This site on bacterial tRNA-specific adenosine deaminase mixes an exposed strand and small hydrophobic patches with acidic and basic side chains. A binder has to cover the nonpolar surface while compensating the polar groups that it strips of water.

Target: MTAAVDTDQDAHWMRQAIAAARDAEARGEIPVGTCIVSGDTLLAVAGNRTRTDIDPTAHAEMVALREAAHKIGNYRLPHVVVYSTIEPCAMCAGGLVQARVRRLVYGAPDERAGAVESRFRICDTDFLNHRIIVTAGVLEEDCRKLMQQFFRERRGADERMKAEG

Starting nanobody: EVQLVESGGGLVQPGGSLRLSCAASGFTVSSYSFGWFRQAPGQEREFVAAILKDDDRTDYSDSAEGRFTISRDNAKNTVYLQMNSLKPEDTGVYFCARFKNKVLNKNRGVWGQGTQVTVSS

Folding the sequences together gives this model.
Amino acid sequence: MTAAVDTDQDAHWMRQAIAAARDAEARGEIPVGTCIVSGDTLLAVAGNRTRTDIDPTAHAEMVALREAAHKIGNYRLPHVVVYSTIEPCAMCAGGLVQARVRRLVYGAPDERAGAVESRFRICDTDFLNHRIIVTAGVLEEDCRKLMQQFFRERRGADERMKAEG
Amino acid sequence: EVQLVESGGGLVQPGGSLRLSCAASGFTVSSYSFGWFRQAPGQEREFVAAILKDDDRTDYSDSAEGRFTISRDNAKNTVYLQMNSLKPEDTGVYFCARFKNKVLNKNRGVWGQGTQVTVSS
Repeated sequence: MTAAVDTDQDAHWMRQAIAAARDAEARGEIPVGTCIVSGDTLLAVAGNRTRTDIDPTAHAEMVALREAAHKIGNYRLPHVVVYSTIEPCAMCAGGLVQARVRRLVYGAPDERAGAVESRFRICDTDFLNHRIIVTAGVLEEDCRKLMQQFFRERRGADERMKAEG
Repeated sequence: EVQLVESGGGLVQPGGSLRLSCAASGFTVSSYSFGWFRQAPGQEREFVAAILKDDDRTDYSDSAEGRFTISRDNAKNTVYLQMNSLKPEDTGVYFCARFKNKVLNKNRGVWGQGTQVTVSS
């Protein structure tokens, strides 16, 4: 990051995704957030909702994609940018490709399950019908800490319950 | 030492053209992805254009599509942004950035210092 930039448009939108991740955590969800933007217009913002909706596919990216598609009235979103706090998994990356998303921006990598760069390259393959331009590392440390803190707190709570049981 | 130096900015009237150059030293441009970003006074920095390593796929912001063209010249070790039909809203500092992979990781990028473009009537 150069000293010549006081603010960053990608970081601005990633903060919206981070806020959605924190809202999701407050509801007992994994703290993943996504927002979808066309130009300067926010079309959708969502956090993870798998527990809330009892829906194993309700990752933040999928919830936001459905909301944006509904608002646009089209299942293809060729002019949107998707901001996600963590690297999309295989399901979500495939969903972004199906929606013909123009650009994906993510914060932190998901080394275990990330399907954009870490484990697969679903957004950049000749075998699918669309490729997505990908930017990463936007507010990366903030996004990483959110996930790390969430799982650290869960591990600590589990250990206290085991020790008492 | 790895460096990117932007040049070619200046003052131009609406409807005019400019070609920005991003001269690379310390590495070869053919092995990397590049992006152009811009920041107007009082505004957030925004994506303008990208050219990816290996296959030279390009992408543009909505405001740049149809008017701007990103390209590279491996022989001159330089990346260009051709800007046509310039508008006052294109005014800003334009930054070139190099990225190691097709995923443009902004924390792993090398950034130039920028070149000023001013479009005024």

All structures and binding outcomes here are computed, not measured. Numbering is sequential along each chain rather than by an antibody scheme. Each design makes swaps in the template, the best binder so far.

## Design 1: G109S

Gly109, in the binder's CDR3, has no stable target contact. Upon G109S, the complex is predicted to form far more readily, and this becomes the template. Ser109 makes no stable contact either, although binder Asp62 gains a hydrogen bond to target His79. Serine may help by restricting the loop's flexibility.

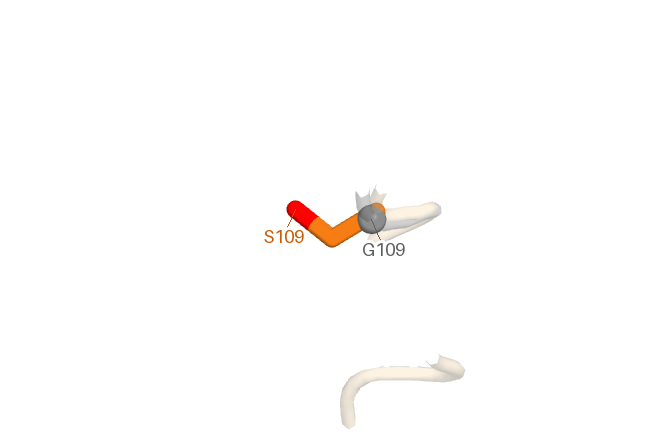
G109S, with the old residue gray and the new orange; target residues, otherwise blue, are too distant to appear. Only one of the repeated predictions is pictured each time, with dashes for its possible hydrogen bonds; some don't hold up in repeat predictions, and the text doesn't count them.

## Design 2: R57N, N107H

In CDR2, Arg57 lies against target Arg131 and Ile133, hydrogen-bonding to the former's backbone. CDR3's Asn107 hydrogen-bonds to target Gly137 and Glu140. Predicted binding after these swaps is far worse than the template's. No reliable pose emerges, and either loss could be responsible.

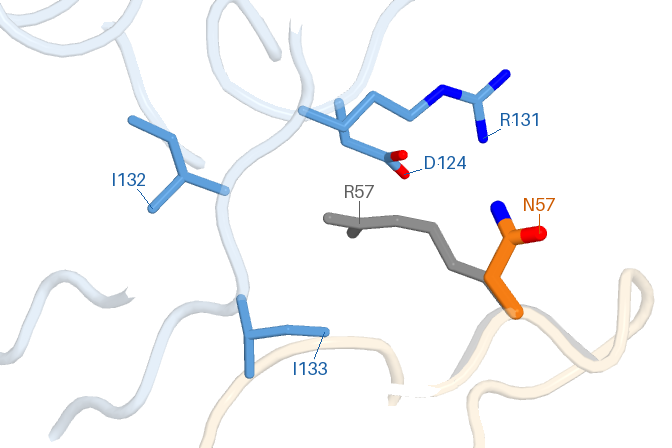
R57N overlaid on the template's pose, near target Asp124, Arg131 and Ile133.

## Design 3: D59L, N105F

CDR2's Asp59 forms a salt bridge with target Arg102, and CDR3's Asn105 rests on target Ala136. The modelled effect of the pair on binding is strongly negative. The binder cannot be placed confidently, perhaps because leucine cannot keep the bridge.

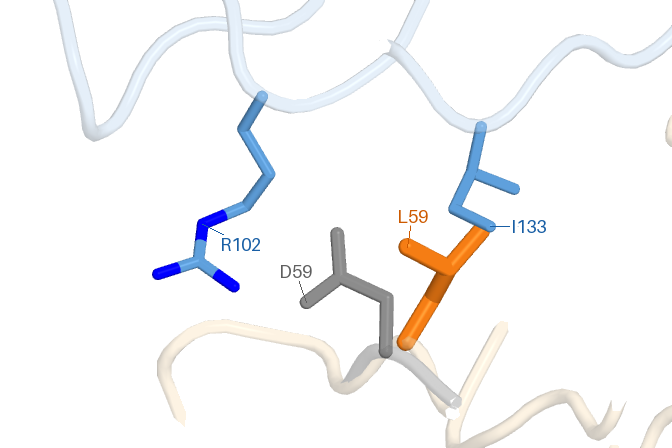
D59L overlaid on the template's pose, near target Arg102 and Ile133.

## Design 4: R57I, N105Y, K106L

Alongside Arg57 and Asn105, this replaces CDR3's Lys106, which pairs with target Asp8 and Asp10. The variant's predicted affinity decreases sharply. Polar side chains give way to more hydrophobic ones, but without a dependable pose the cause stays open.

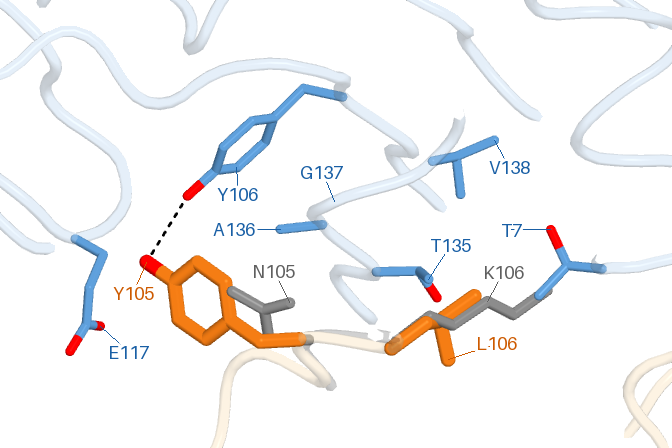
K106L and N105Y near target Glu117, Thr135, Ala136 and Val138.

## Design 5: R57I, N105F

Binder Arg57, beside target Arg131, and binder Asn105, on target Ala136, change while Lys106 stays. This pair is flagged as probably far looser than the template. No convincing complex emerges, so keeping the lysine is not enough to support these swaps.

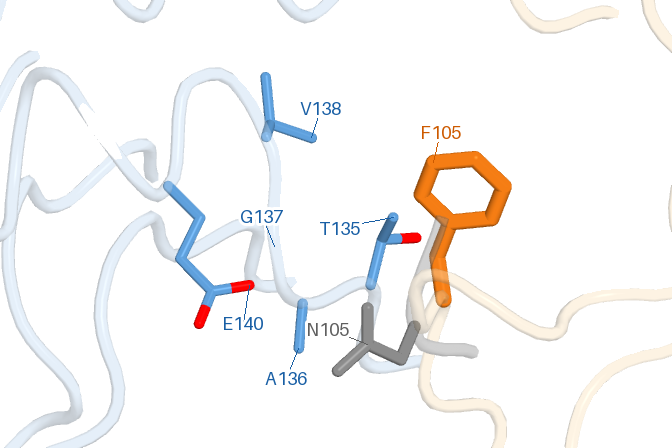
N105F near target Ala136, Gly137 and Glu140.

## Design 6: L52Q, K102R

CDR2's Leu52 touches target Ile133, while CDR3's Lys102 forms a salt bridge with target Asp124. With both swaps included, the binder is expected to outbind the template, and it takes over that role. Binder Arg102 keeps the bridge and Gln52 grazes the same aspartate, while binder Asp55 no longer sits close to it. Reduced repulsion may contribute, but neither swap is isolated.

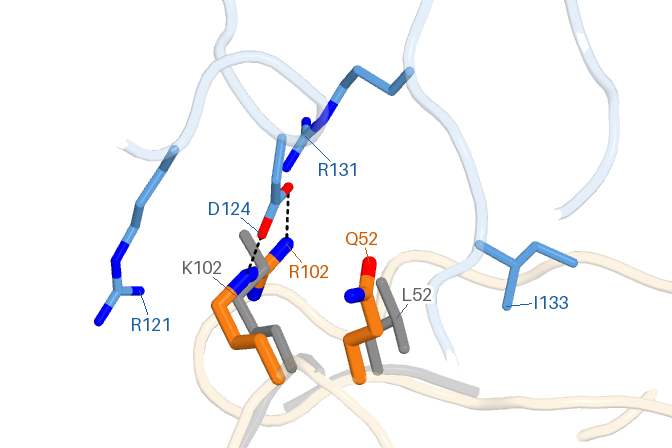
K102R and L52Q near target Arg121, Asp124, Arg131 and Ile133.

## Design 7: R102F, V103F, K106H

Binder Arg102 and Lys106 pair with target aspartates, and Val103 sits against target Glu117 and Val134. Upon these CDR3 swaps, the complex is predicted to form far less readily. The pose is uncertain; lost salt bridges and crowding are both plausible causes.

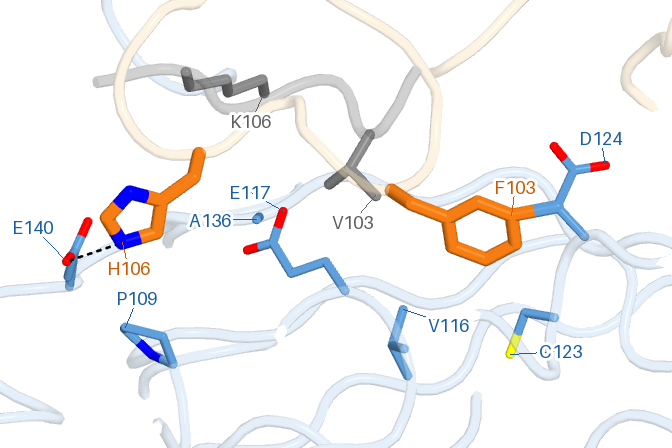
V103F and K106H near target Val116, Glu117, Asp124 and Ala136.

## Design 8: L104E

CDR3's Leu104 pairs its backbone with those of target Val134 and Ala136. Computed binding after L104E is far worse than the template's. No trustworthy pose remains. Holding a carboxylate against the strand may cost too much desolvation, even though the original bonds involve only backbone.

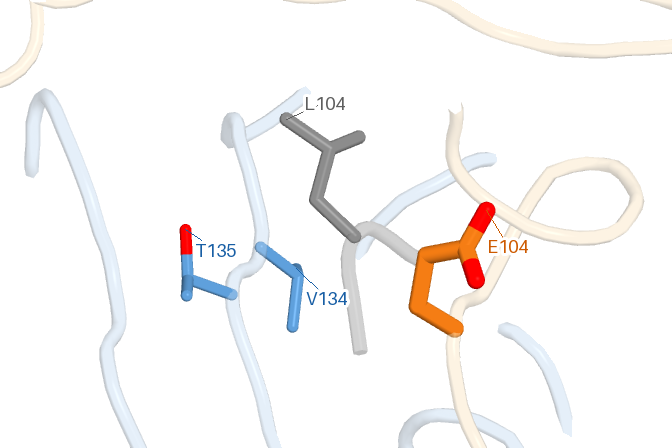
L104E overlaid on the template's pose, beside target Val134 and Thr135.

## Design 9: R102K, K106L, S109A

Binder Arg102 bridges to target Asp124 and Lys106 to target Asp8 and Asp10, while Ser109 has no lasting partner. The predicted effect of these swaps is strongly negative. Leu106 meets target Val5 and Thr135, but those bridges vanish and the pose shifts. Framework Arg45 also loses its backbone bond to target Gln9, which may add to the cost.

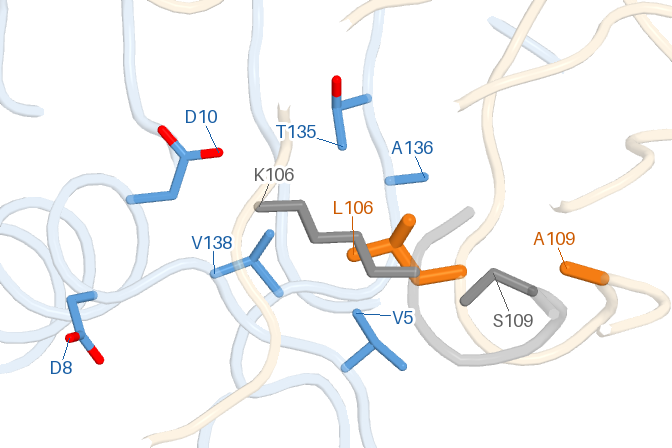
K106L and S109A, with target Val5, Asp8, Asp10 and Thr135.

## Design 10: Q52L, R102G, K106L

Binder Gln52 only brushes target Asp124, whereas Arg102 and Lys106 supply CDR3's salt bridges. The variant's modelled affinity falls steeply. Leu52 regains target Ile133 and Gly102 bonds to target Asp124 through its backbone, but the binder shifts. Losing both basic side chains may unseat the loop.

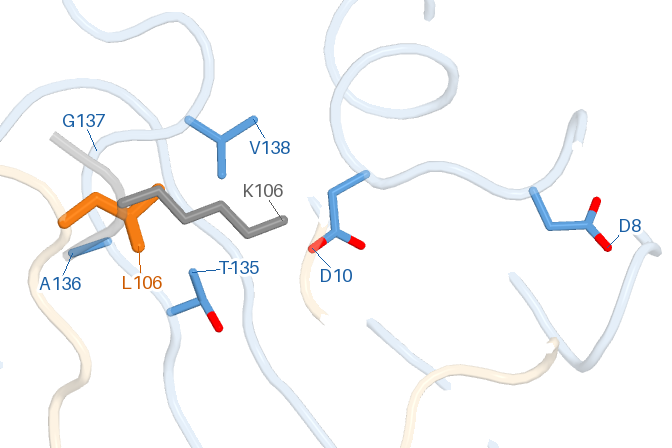
K106L near target Asp8, Asp10, Thr135 and Ala136.

## Design 11: N101H, L104M, K106Y

In CDR3, Asn101 skims target Glu117, while Leu104 and Lys106 hold the target strand. This set is flagged as probably much looser than the template. The backbone bonds survive, and binder Tyr106 hydrogen-bonds to target Asp10 and Arg103. These may be poor substitutes for the lysine's salt bridges, though the other swaps could also matter.

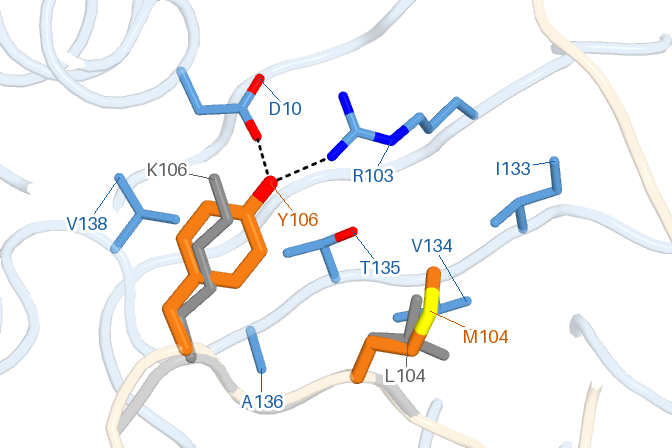
K106Y and L104M near target Asp10, Arg103, Val134 and Ala136.

## Design 12: R57V

Binder Arg57 lies along target Arg131 and bonds to its backbone, despite their like charges. With R57V alone, the binder is expected to underperform the template. Valine scarcely reaches that arginine, suggesting that the lost contact outweighs any relief from repulsion.

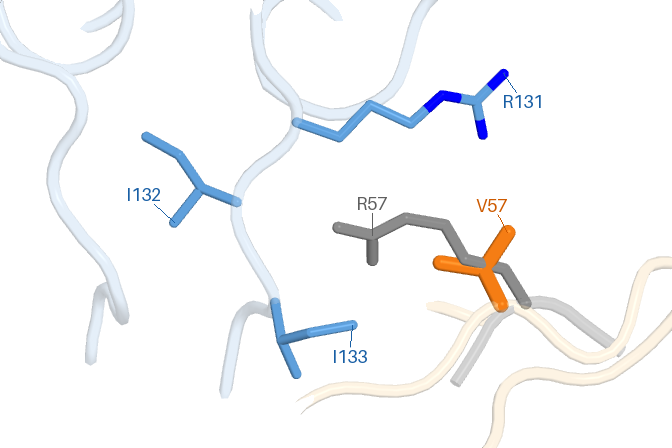
R57V near target Arg131, Ile132 and Ile133.

## Design 13: D59Q, N101K, N107Y

Binder Asp59 pairs with target Arg102, Asn101 grazes target Glu117, and Asn107 bonds to target Gly137 and Glu140. Upon these swaps, the modelled complex forms far less readily. Its geometry is unresolved, but removing Asp59's charge is a suspect shared with design 3.

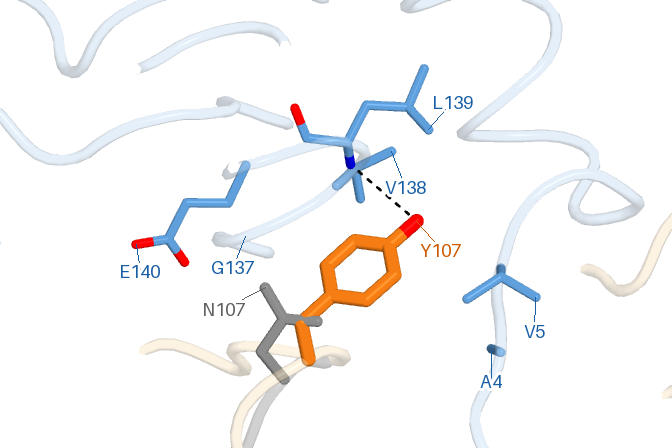
N107Y near target Val5, Gly137 and Glu140.

## Design 14: R57F, R108T

Binder Arg57 contacts target Arg131, while CDR3's Arg108 has no steady partner in the template. Predicted binding after both swaps is far worse than the template's. With no reliable pose, contacts cannot explain the drop.

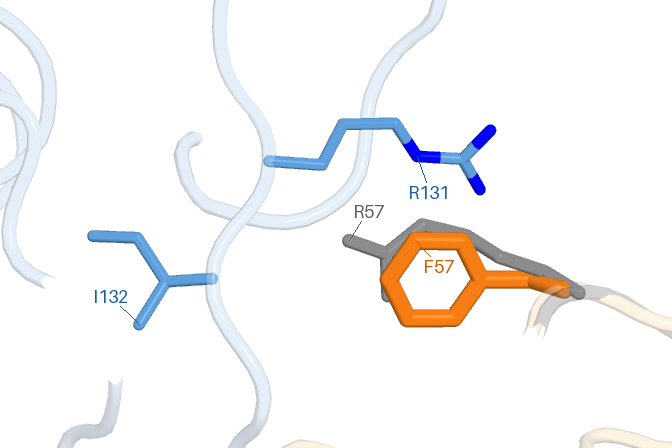
R57F overlaid on the template's pose, beside target Arg131 and Ile132.

## Design 15: R57F, K106L, R108T

The same pair is joined by a swap of binder Lys106, the partner of target Asp8 and Asp10. The computed effect on binding is positive, and all three enter the template. Phe57 covers target Arg131 and Ile133, Leu106 nestles among target Val5, Thr135, Gly137 and Val138, and Thr108 makes no stable contact. Framework Arg45 picks up a salt bridge to target Asp8.

Only K106L separates this from design 14, so it is decisive in this background. Yet it also appears in designs 4, 9 and 10, which fare badly. Leucine's packing may pay only when the surrounding interface holds.

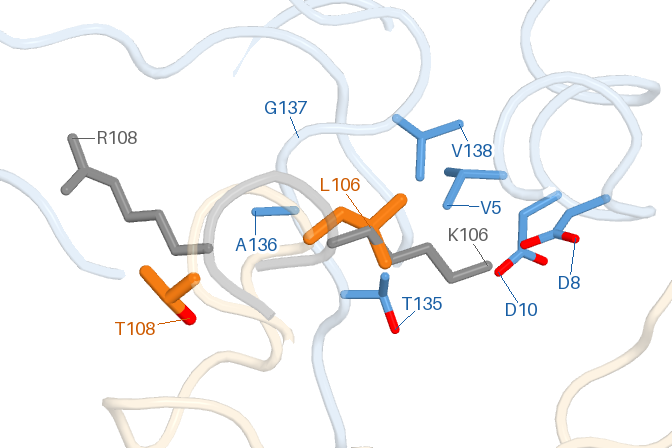
K106L and R108T, with target Val5, Thr135, Gly137 and Val138.

## Design 16: D59R, V103I, N105S

Binder Asp59 bridges to target Arg102, Val103 touches target Glu117 and Val134, and Asn105 rests on target Ala136. The variant's predicted affinity decreases. Ile103 keeps valine's contacts, but Ser105 hardly reaches the alanine and Arg59 loses the bridge. Charge reversal is a likely contributor, though it is not tested alone.

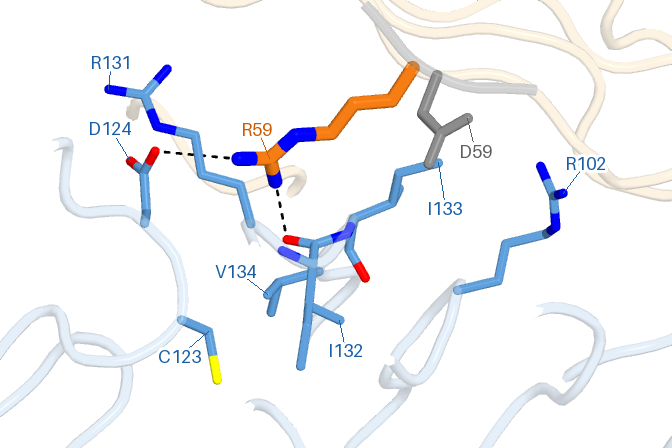
D59R near target Arg102, Arg131 and Ile133.

## Design 17: Q52L, F57E, T108R

Binder Gln52 and Phe57 now both touch target Ile133, Phe57 also meets target Arg131, and Thr108 lacks a partner. These swaps are flagged as probably far looser than the template. Glu57 loses the arginine contact instead of forming a salt bridge, and the pose shifts, pulling framework Glu44 off target Gln9 and His12. Lost aromatic packing may be part of the cause.

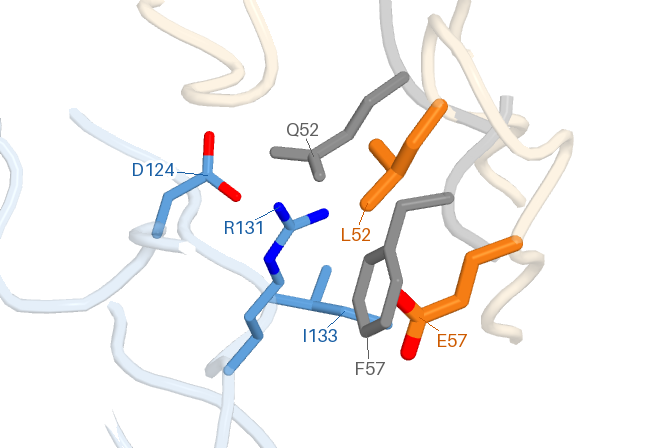
F57E and Q52L near target Asp124, Arg131 and Ile133.

## What the target wants

The best overall is design 15, predicted to bind far better than the start. It carries L52Q, R57F, K102R, K106L, R108T and G109S.

Final nanobody: EVQLVESGGGLVQPGGSLRLSCAASGFTVSSYSFGWFRQAPGQEREFVAAIQKDDDFTDYSDSAEGRFTISRDNAKNTVYLQMNSLKPEDTGVYFCARFKNRVLNLNTSVWGQGTQVTVSS

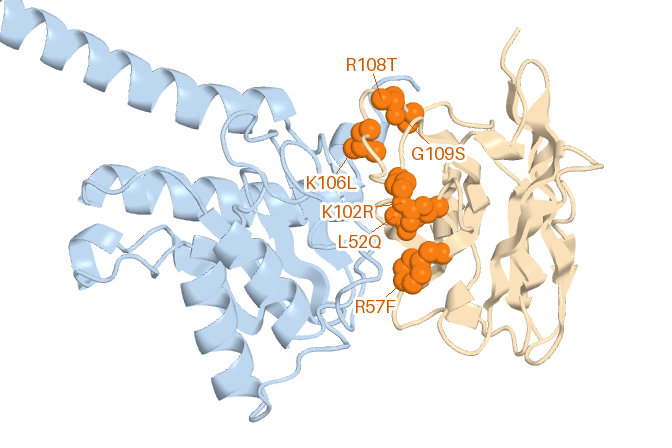
The final complex, with the target pale blue, the binder pale orange and the changed side chains as orange spheres.

The predictions favor a CDR3 that pairs its backbone with target Val134 and Ala136, using leucine at 104 and, in the right company, at 106. That second leucine succeeds only alongside Phe57 and Thr108 among the designs tried. Serine is preferred to glycine at binder position 109, despite making no steady contact.

Around the strand, they favor complementary polar groups: binder Asp59 and Asp62 facing target Arg102, binder Arg102 facing target Asp124, and binder Asn107 facing target Glu140. Binder Phe47 and Phe57 cover target Ile133, while framework Glu44 and Arg45 hold the region around target Asp8 and Gln9.

They disfavor glutamate at binder position 104 and the short valine at 57. Removing Asp59 or placing aromatics at binder positions 103, 105 or 107 also looks unfavorable, although that evidence comes only from combined swaps.